Reading a minibinder interface on a DUF2958 protein

The starting design is a helical minibinder of 92 residues that rests its second and third helices against a DUF2958 domain-containing protein from Coriobacteriia. Every structure and outcome here reflects a model's prediction of the interface rather than an experiment.

Target: MPSGPMDEGSEEMQKLVTKAIEGKAPALYETDIEGRDPFEAVAVAHYFSVFNGWDWYMTEYDPASRMAYGFVNGLEGEFGYFSIAEFEQANKAAGFELIERDAYWRPRRLSDIDRIG

Starting design: GLSPREELRERAFRSRPFKRFLELRAVIIAAFAAGEDPEEIVRAFREIAERGIRALARELGISEEEARELLRESFRGLPPEYRELLERVISR

Folding the sequences together gives this model.
Amino acid sequence: MPSGPMDEGSEEMQKLVTKAIEGKAPALYETDIEGRDPFEAVAVAHYFSVFNGWDWYMTEYDPASRMAYGFVNGLEGEFGYFSIAEFEQANKAAGFELIERDAYWRPRRLSDIDRIG
Amino acid sequence: GLSPREELRERAFRSRPFKRFLELRAVIIAAFAAGEDPEEIVRAFREIAERGIRALARELGISEEEARELLRESFRGLPPEYRELLERVISR
């Protein structure tokens, strides 16, 4: 199955953080604005796993540590950190995309995402 | 009621930047426990921690140095090697 349109990593594994995402994503803590509802932050990327039904909505990213922050819709929904490096390691160990980047995601505020509420 | 210091600690514990820092601290501790090089951990997380310190200082209306002291106080229950690592991460 192709992992998404125009993905240069198509032969092996889908790239979970593209240059476009890296360029759009605020640094860690940058969306933590005094007096602002955290759900007004823009999800610049969406990740999901069809195996457990979890969603990860990235609102911040740090390329050096490969740590992301955002909203994690798992057993319960809550903000948290998640590691892109760990996602990549899990996919590599599995031999397929256990966790996928939503290739058709358009950036939007967390508050505008129906699945969150 | 509460002393000014106790009121500040109460406000800090409820604040979003402080809660986010405690989560970041857990990530740092887990990396160290997994055997990652302390020098690499400090290099990877220092700038992030600095942003967290600024966010906390802004939220509470205090200086960055005062925000560092609040975070440092939260390390006191940790084993010495974790305290030393976290001190390096939050220091200038």
């Amino acid at each position: 199955m192709p992992s998404g349109p125009m993905d240069e990593g198509s032969e092996e594994m889908q790239k979970l953080v593209t240059k476009a995402i890296e360029g759009k994503a605020p640094a860690l803590y940058e969306t933590d604005i005094e007096g602002r509802d955290p759900f007004e932050a823009v999800a610049v990327a969406h990740y999901f796993s069809v195996f457990n039904g979890w969603d990860w909505y990235m609102t911040e990213y740090d390329p050096a540590s490969r740590m992301a922050y955002g909203f994690v819709n798992g057993l319960e929904g809550e903000f948290g950190y998640f590691s892109i490096a760990e996602f990549e390691q899990a996919n590599k160990a599995a031999g397929f995309e256990l966790i996928e980047r939503d290739a058709y995601w358009r950036p939007r505020r967390l508050s505008d995402i129906d699945r969150i509420g | 009621g509460l002393s000014p210091r106790e009121e500040l600690r109460e406000r800090a514990f409820r604040s979003r930047p402080f809660k986010r820092f405690l989560e970041l601290r857990a990530v740092i501790i887990a990396a160290f426990a997994a055997g990652e090089d302390p020098e690499e951990i400090v290099r990877a997380f220092r700038e992030i921690a600095e942003r967290g310190i600024r966010a906390l200082a802004r939220e509470l209306g205090i200086s960055e140095e005062e925000a560092r002291e609040l975070l440092r106080e939260s390390f006191r229950g940790l084993p010495p090697e974790y305290r030393e690592l976290l001190e390096r991460v939050i220091s200038r």

On binder helix 2, Arg16 and Arg20 form salt bridges to the target's acidic Asp32, with Arg20 also reaching Glu60, while Glu23 and Leu24 lie against target Tyr81. On helix 3, Ile48 meets target Leu28 and Asp62, and Arg51 and Ala55 cover target Tyr29. All substitutions are in the binder, and each candidate is built from and compared with the running best, initially the starting design.

What do Glu23→Gln and Leu24→Val do on helix 2?

Result: The candidate scores below the starting design. Both original residues lie against target Tyr81, and the variant cannot be placed reliably. Lost charge or a shorter hydrophobic side chain could be responsible.

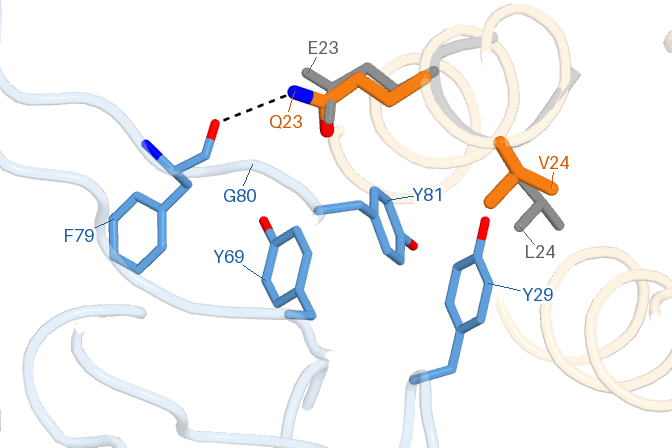
Glu23→Gln and Leu24→Val near target Tyr69 and Tyr81, with old side chains gray, new ones orange and target residues blue. The close-ups each come from a single predicted structure, whose polar contacts are dashed; the description keeps to bonds found in a majority of the models.

How do Arg16→Met and Ile48→Met fare?

Result: They are strongly disfavored by the calculation, and the pose becomes uncertain. Methionine cannot reproduce Arg16's salt bridge to target Asp32, but Ile48's fit against target Leu28 may matter too.

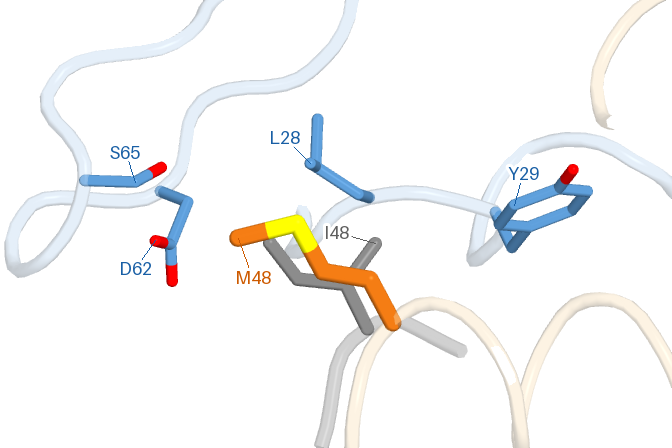
Ile48→Met beside target Leu28 and Asp62.

What about Arg16→Leu with Pro17→Lys?

Result: The candidate scores about level, so the starting design stays. Leu16 makes no lasting contact, but Lys17 pairs with target Asp32 and binder Arg58 with target Glu34. These may offset the lost salt bridges and backbone hydrogen bonds.

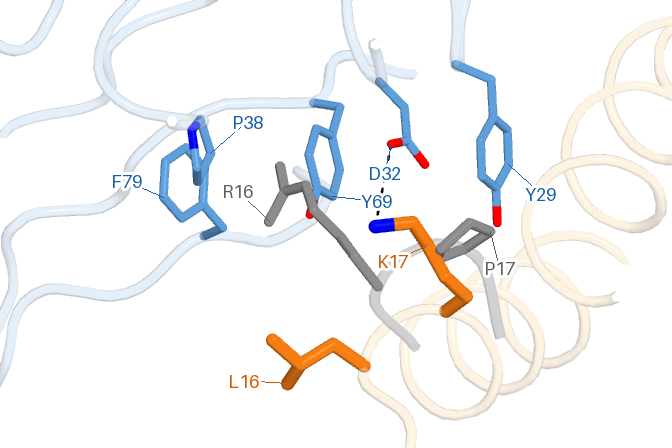
Arg16→Leu and Pro17→Lys near target Tyr29 and Asp32.

What follows from Arg20→Ile and Ile48→His?

Result: This is a much poorer predicted binder, with no dependable pose. Isoleucine cannot make Arg20's salt bridges to target Asp32 and Glu60, and histidine brings a polar ring near target Leu28. Either could contribute.

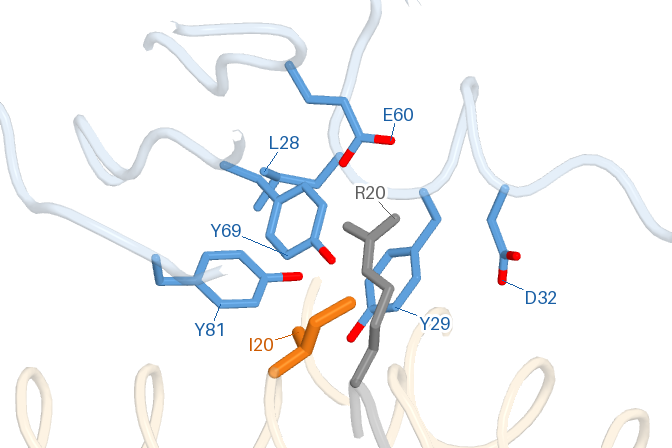
Arg20→Ile among target Tyr29, Asp32, Glu60 and Tyr81.

Does Phe45→Val on helix 3 matter?

Result: The prediction is essentially unchanged, and the substitution is not kept. Valine loses phenylalanine's contact with target Met67, while binder Glu23 gains a hydrogen bond to target Tyr69. The aromatic ring seems dispensable here.

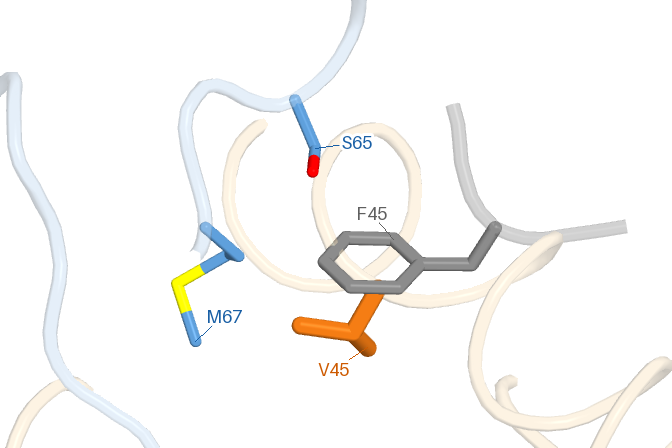
Phe45→Val near target Ser65 and Met67.

How does the set Val27→Leu, Arg51→Met and Glu59→His compare?

Result: It scores above the starting design and becomes the running best. Met51 lies against target Leu28 and Tyr29, a plausible home for an uncharged, oily side chain. Leu27 only grazes target Tyr81, and His59 removes a negative charge near target Glu34. Their separate effects are unknown.

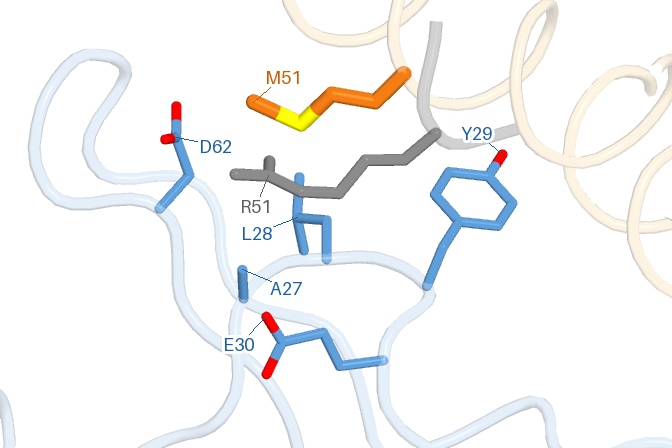
Arg51→Met beside target Leu28 and Tyr29.

What happens with Arg20→Trp and Glu23→Asp?

Result: The candidate falls far below the running best and has no trustworthy pose. Tryptophan replaces Arg20's salt bridges with bulk that may crowd the target's tyrosines, and aspartate may be too short for Glu23's hydrogen bond to target Tyr69.

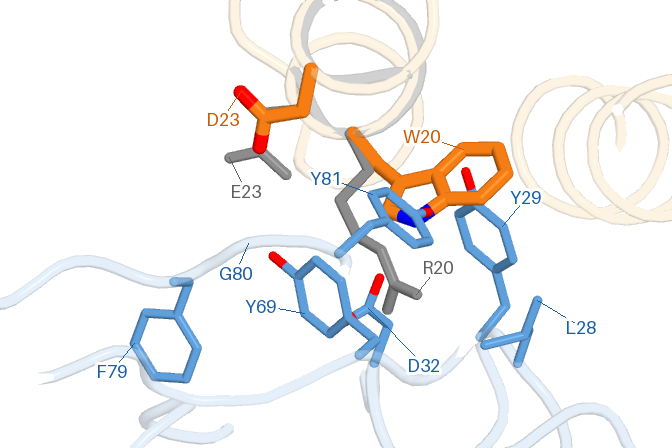
Arg20→Trp and Glu23→Asp, overlaid on the earlier pose, near target Tyr29, Tyr69 and Tyr81.

Where do Arg5→Leu, on helix 1, and Ile48→Pro leave the design?

Result: It roughly ties with the running best, which stays. Position 5 has no regular target contact either way, and Pro48 loses isoleucine's contacts with target Leu28, Ser65 and Met67. The binder shifts, and new salt bridges from its Arg11 to target Glu34 and its Arg16 to target Glu60 may compensate.

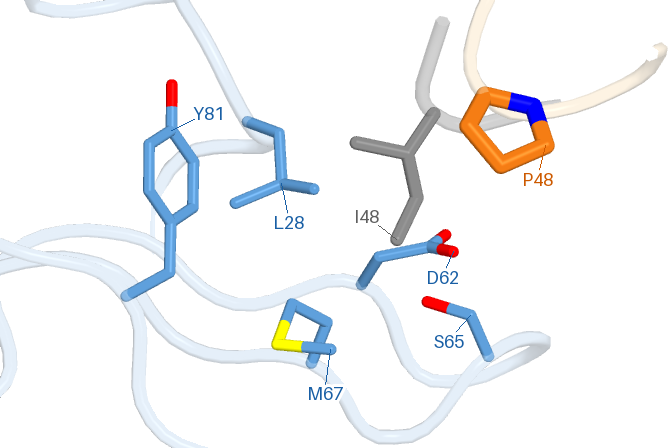
Ile48→Pro near target Leu28, Ser65 and Met67.

What is the effect of Met51→Ile and His59→Arg on helix 3?

Result: The candidate is expected to be a stronger binder, and both substitutions carry forward. Ile51 stays against target Tyr29 but leaves Leu28. Where histidine only brushed target Glu34, Arg59 forms salt bridges with it and Asp32, as binder Arg20 releases Asp32. A long, positive side chain plausibly suits this acidic loop.

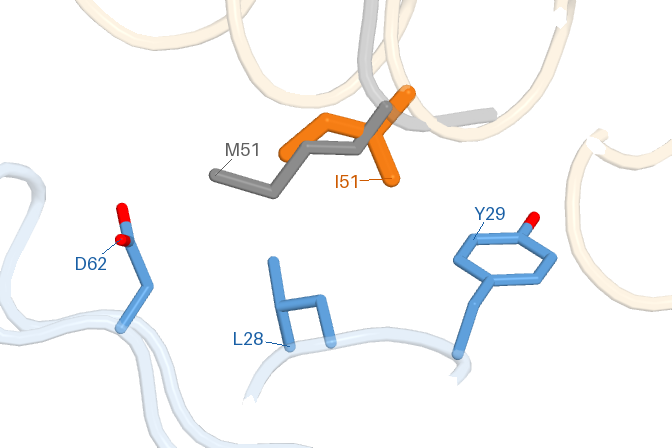
Met51→Ile beside target Leu28 and Tyr29.

How do Phe21→Ile and Arg59→Asn compare?

Result: They score below the running best and are dropped. Position 21 only skims target Tyr29 with either residue, while Asn59 loses the salt bridges to target Asp32 and Glu34. That loss is the likelier cause, although binder Arg20 regains Asp32.

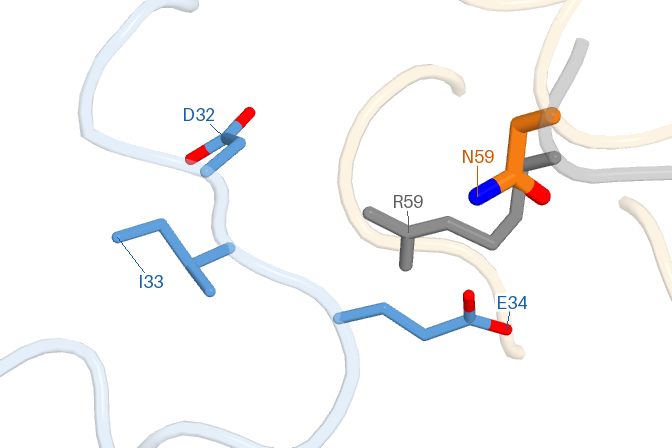
Arg59→Asn near target Asp32 and Glu34.

What does Glu47→Arg do on helix 3?

Result: It is favored by the calculation and joins the running best. Glu47 sits close to the like charge of target Asp62, whereas arginine forms a salt bridge with it and touches target Ala64. This lone substitution earns the credit, probably by turning repulsion into attraction.

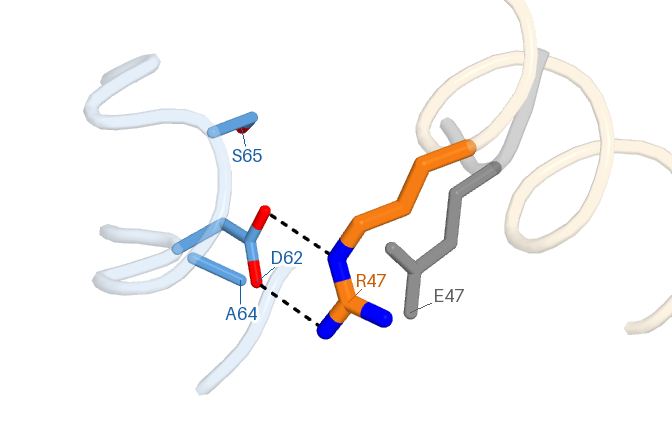
Glu47→Arg beside target Asp62 and Ala64.

What comes of Pro17→Ala with Arg47→Lys?

Result: The pair gives a much poorer predicted binder. Position 17 stays in faint contact with target Tyr29 and Asp32, but Lys47 fails to hold target Asp62 despite its charge. Arginine's reach and broad hydrogen-bonding tip may matter, though removing proline could also alter helix 2.

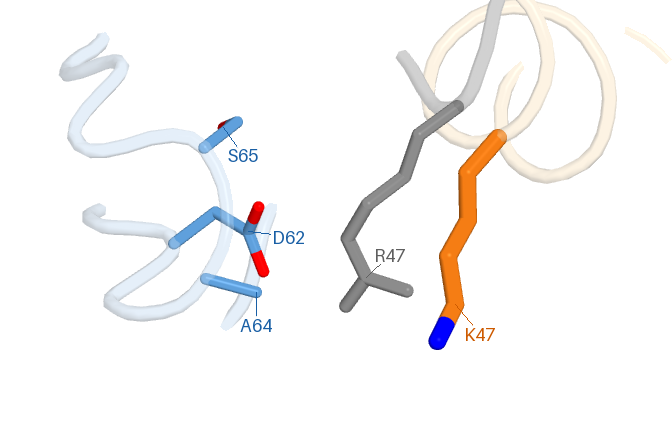
Arg47→Lys near target Asp62, Ala64 and Ser65.

How do Glu23→Arg, Leu24→Ile and Arg59→Gly fare together?

Result: They are disfavored by the calculation. The pose shifts, Arg23 hydrogen-bonds to the backbone of target Phe79 instead of to Tyr69, and Ile24 keeps leucine's contact with target Tyr81. Gly59 gives up the target's Asp32 and Glu34, which may explain part of the decline.

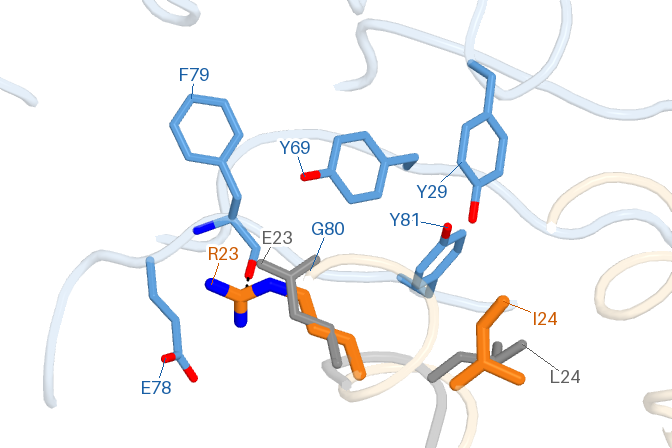
Glu23→Arg and Leu24→Ile near target Tyr69, Phe79 and Tyr81.

What about Arg20→Ser and Glu23→Ser on helix 2?

Result: This better predicted binder becomes the running best. Ser20 rests against target Tyr81, and Ser23 trades the hydrogen bond to target Tyr69 for one to Tyr81's backbone. Binder Arg16 takes over Arg20's salt bridge to target Glu60 and its contact with Tyr29. Arg20 is therefore replaceable, perhaps when a small residue leaves Arg16 room.

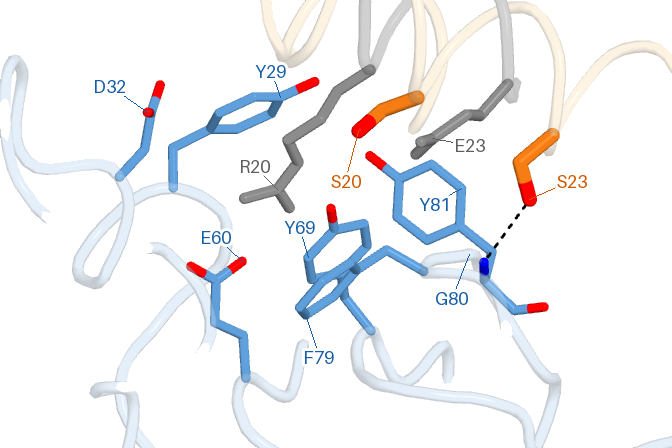
Arg20→Ser and Glu23→Ser near target Glu60, Tyr69 and Tyr81.

What do Ser20→Gly, Gly52→Leu and Arg59→Val produce?

Result: The candidate scores far below the running best, and its placement is unclear. Glycine may loosen helix 2, leucine may crowd target Tyr29 where Gly52 just touches it, and valine cannot keep Arg59's salt bridge to target Asp32.

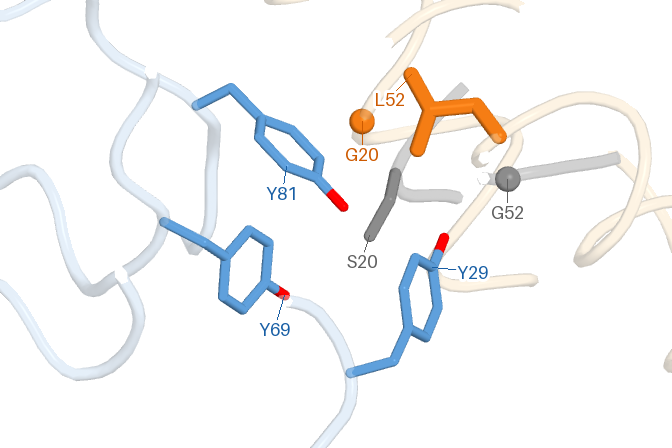
Ser20→Gly and Gly52→Leu near target Tyr29 and Tyr81.

How does the design respond to Arg16→Val, Leu24→Thr and Ile51→Phe?

Result: It is expected to be a much weaker binder. In a shifted pose, Val16 meets target Pro38 and Phe79 and loses the Glu60 salt bridge, Thr24 leaves target Tyr81, and Phe51 moves off target Tyr29 toward Met67 and Tyr81. The new contacts apparently cannot replace the old arrangement.

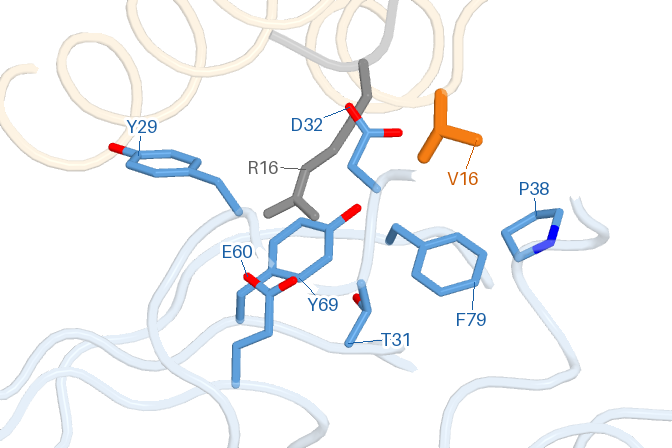
Arg16→Val among target Pro38, Glu60 and Phe79.

What is the effect of Ile48→Pro with Ala55→Val?

Result: The candidate scores above the running best and replaces it. Pro48 retains contact with target Ser65, Met67 and Tyr81 while giving up Leu28 and Asp62, and Val55 offers target Tyr29 more hydrophobic surface than alanine. Binder Glu36 also approaches the like-charged target Glu86. Proline brought no gain in its earlier pairing, so valine or the changed surroundings may be responsible.

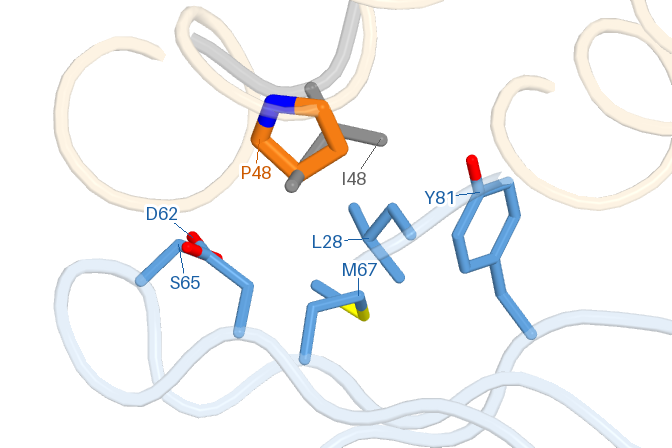
Ile48→Pro beside target Ser65, Met67 and Tyr81.

What happens with Arg16→Phe, Pro17→Asn and Ile51→Arg?

Result: They are heavily disfavored by the calculation, leaving no convincing pose. All three original residues touch target Tyr29, and Arg16 also pairs with target Glu60. Disturbing that cluster is a plausible cause, though no single substitution can be blamed.

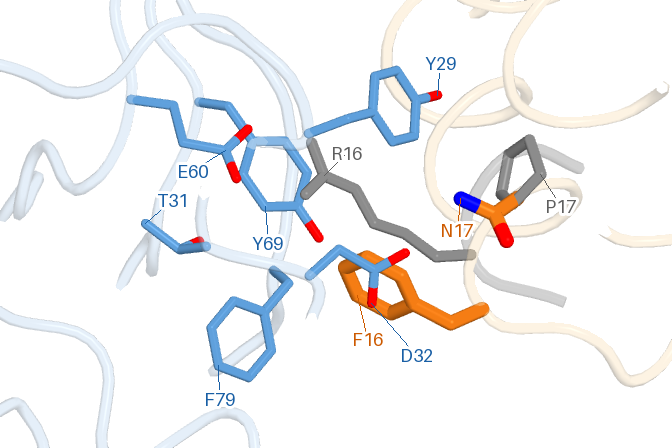
Arg16→Phe and Pro17→Asn, overlaid on the earlier pose, near target Tyr29, Asp32 and Glu60.

The overall best design carries Arg20→Ser, Glu23→Ser, Val27→Leu, Glu47→Arg, Ile48→Pro, Arg51→Ile, Ala55→Val and Glu59→Arg. It scores far above the starting design, with a confidently predicted interface.

Final design: GLSPREELRERAFRSRPFKSFLSLRALIIAAFAAGEDPEEIVRAFRRPAEIGIRVLARRLGISEEEARELLRESFRGLPPEYRELLERVISR

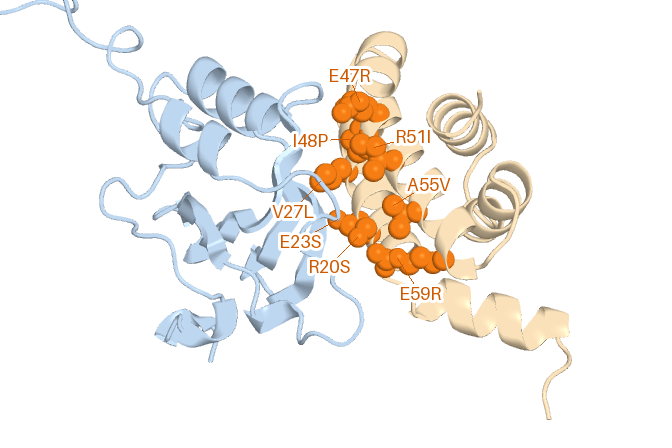
The whole final complex, with the target pale blue, the binder pale orange and side chains that differ from the start as orange spheres.

Against this target, the predictions favor arginines facing its acidic residues: binder Arg16 for Glu60, Arg47 for Asp62 and Arg59 for Asp32. Only Arg47's benefit is shown in isolation. They also favor moderately sized hydrophobic side chains, with binder Ile51 and Val55 over target Tyr29, and Leu24 and Pro48 against target Met67 and Tyr81. Small serines at binder positions 20 and 23 suit the target strand around Tyr81 when Arg16 covers Glu60.

The calculations argue against a negative charge at binder position 47. More tentatively, because the substitutions came in groups, they disfavor lysine there, large hydrophobic residues at 20 or 52, phenylalanine or arginine at 51, shorter side chains at 24, and removing the arginine at 16 or 59 without another way to engage the target's acidic residues.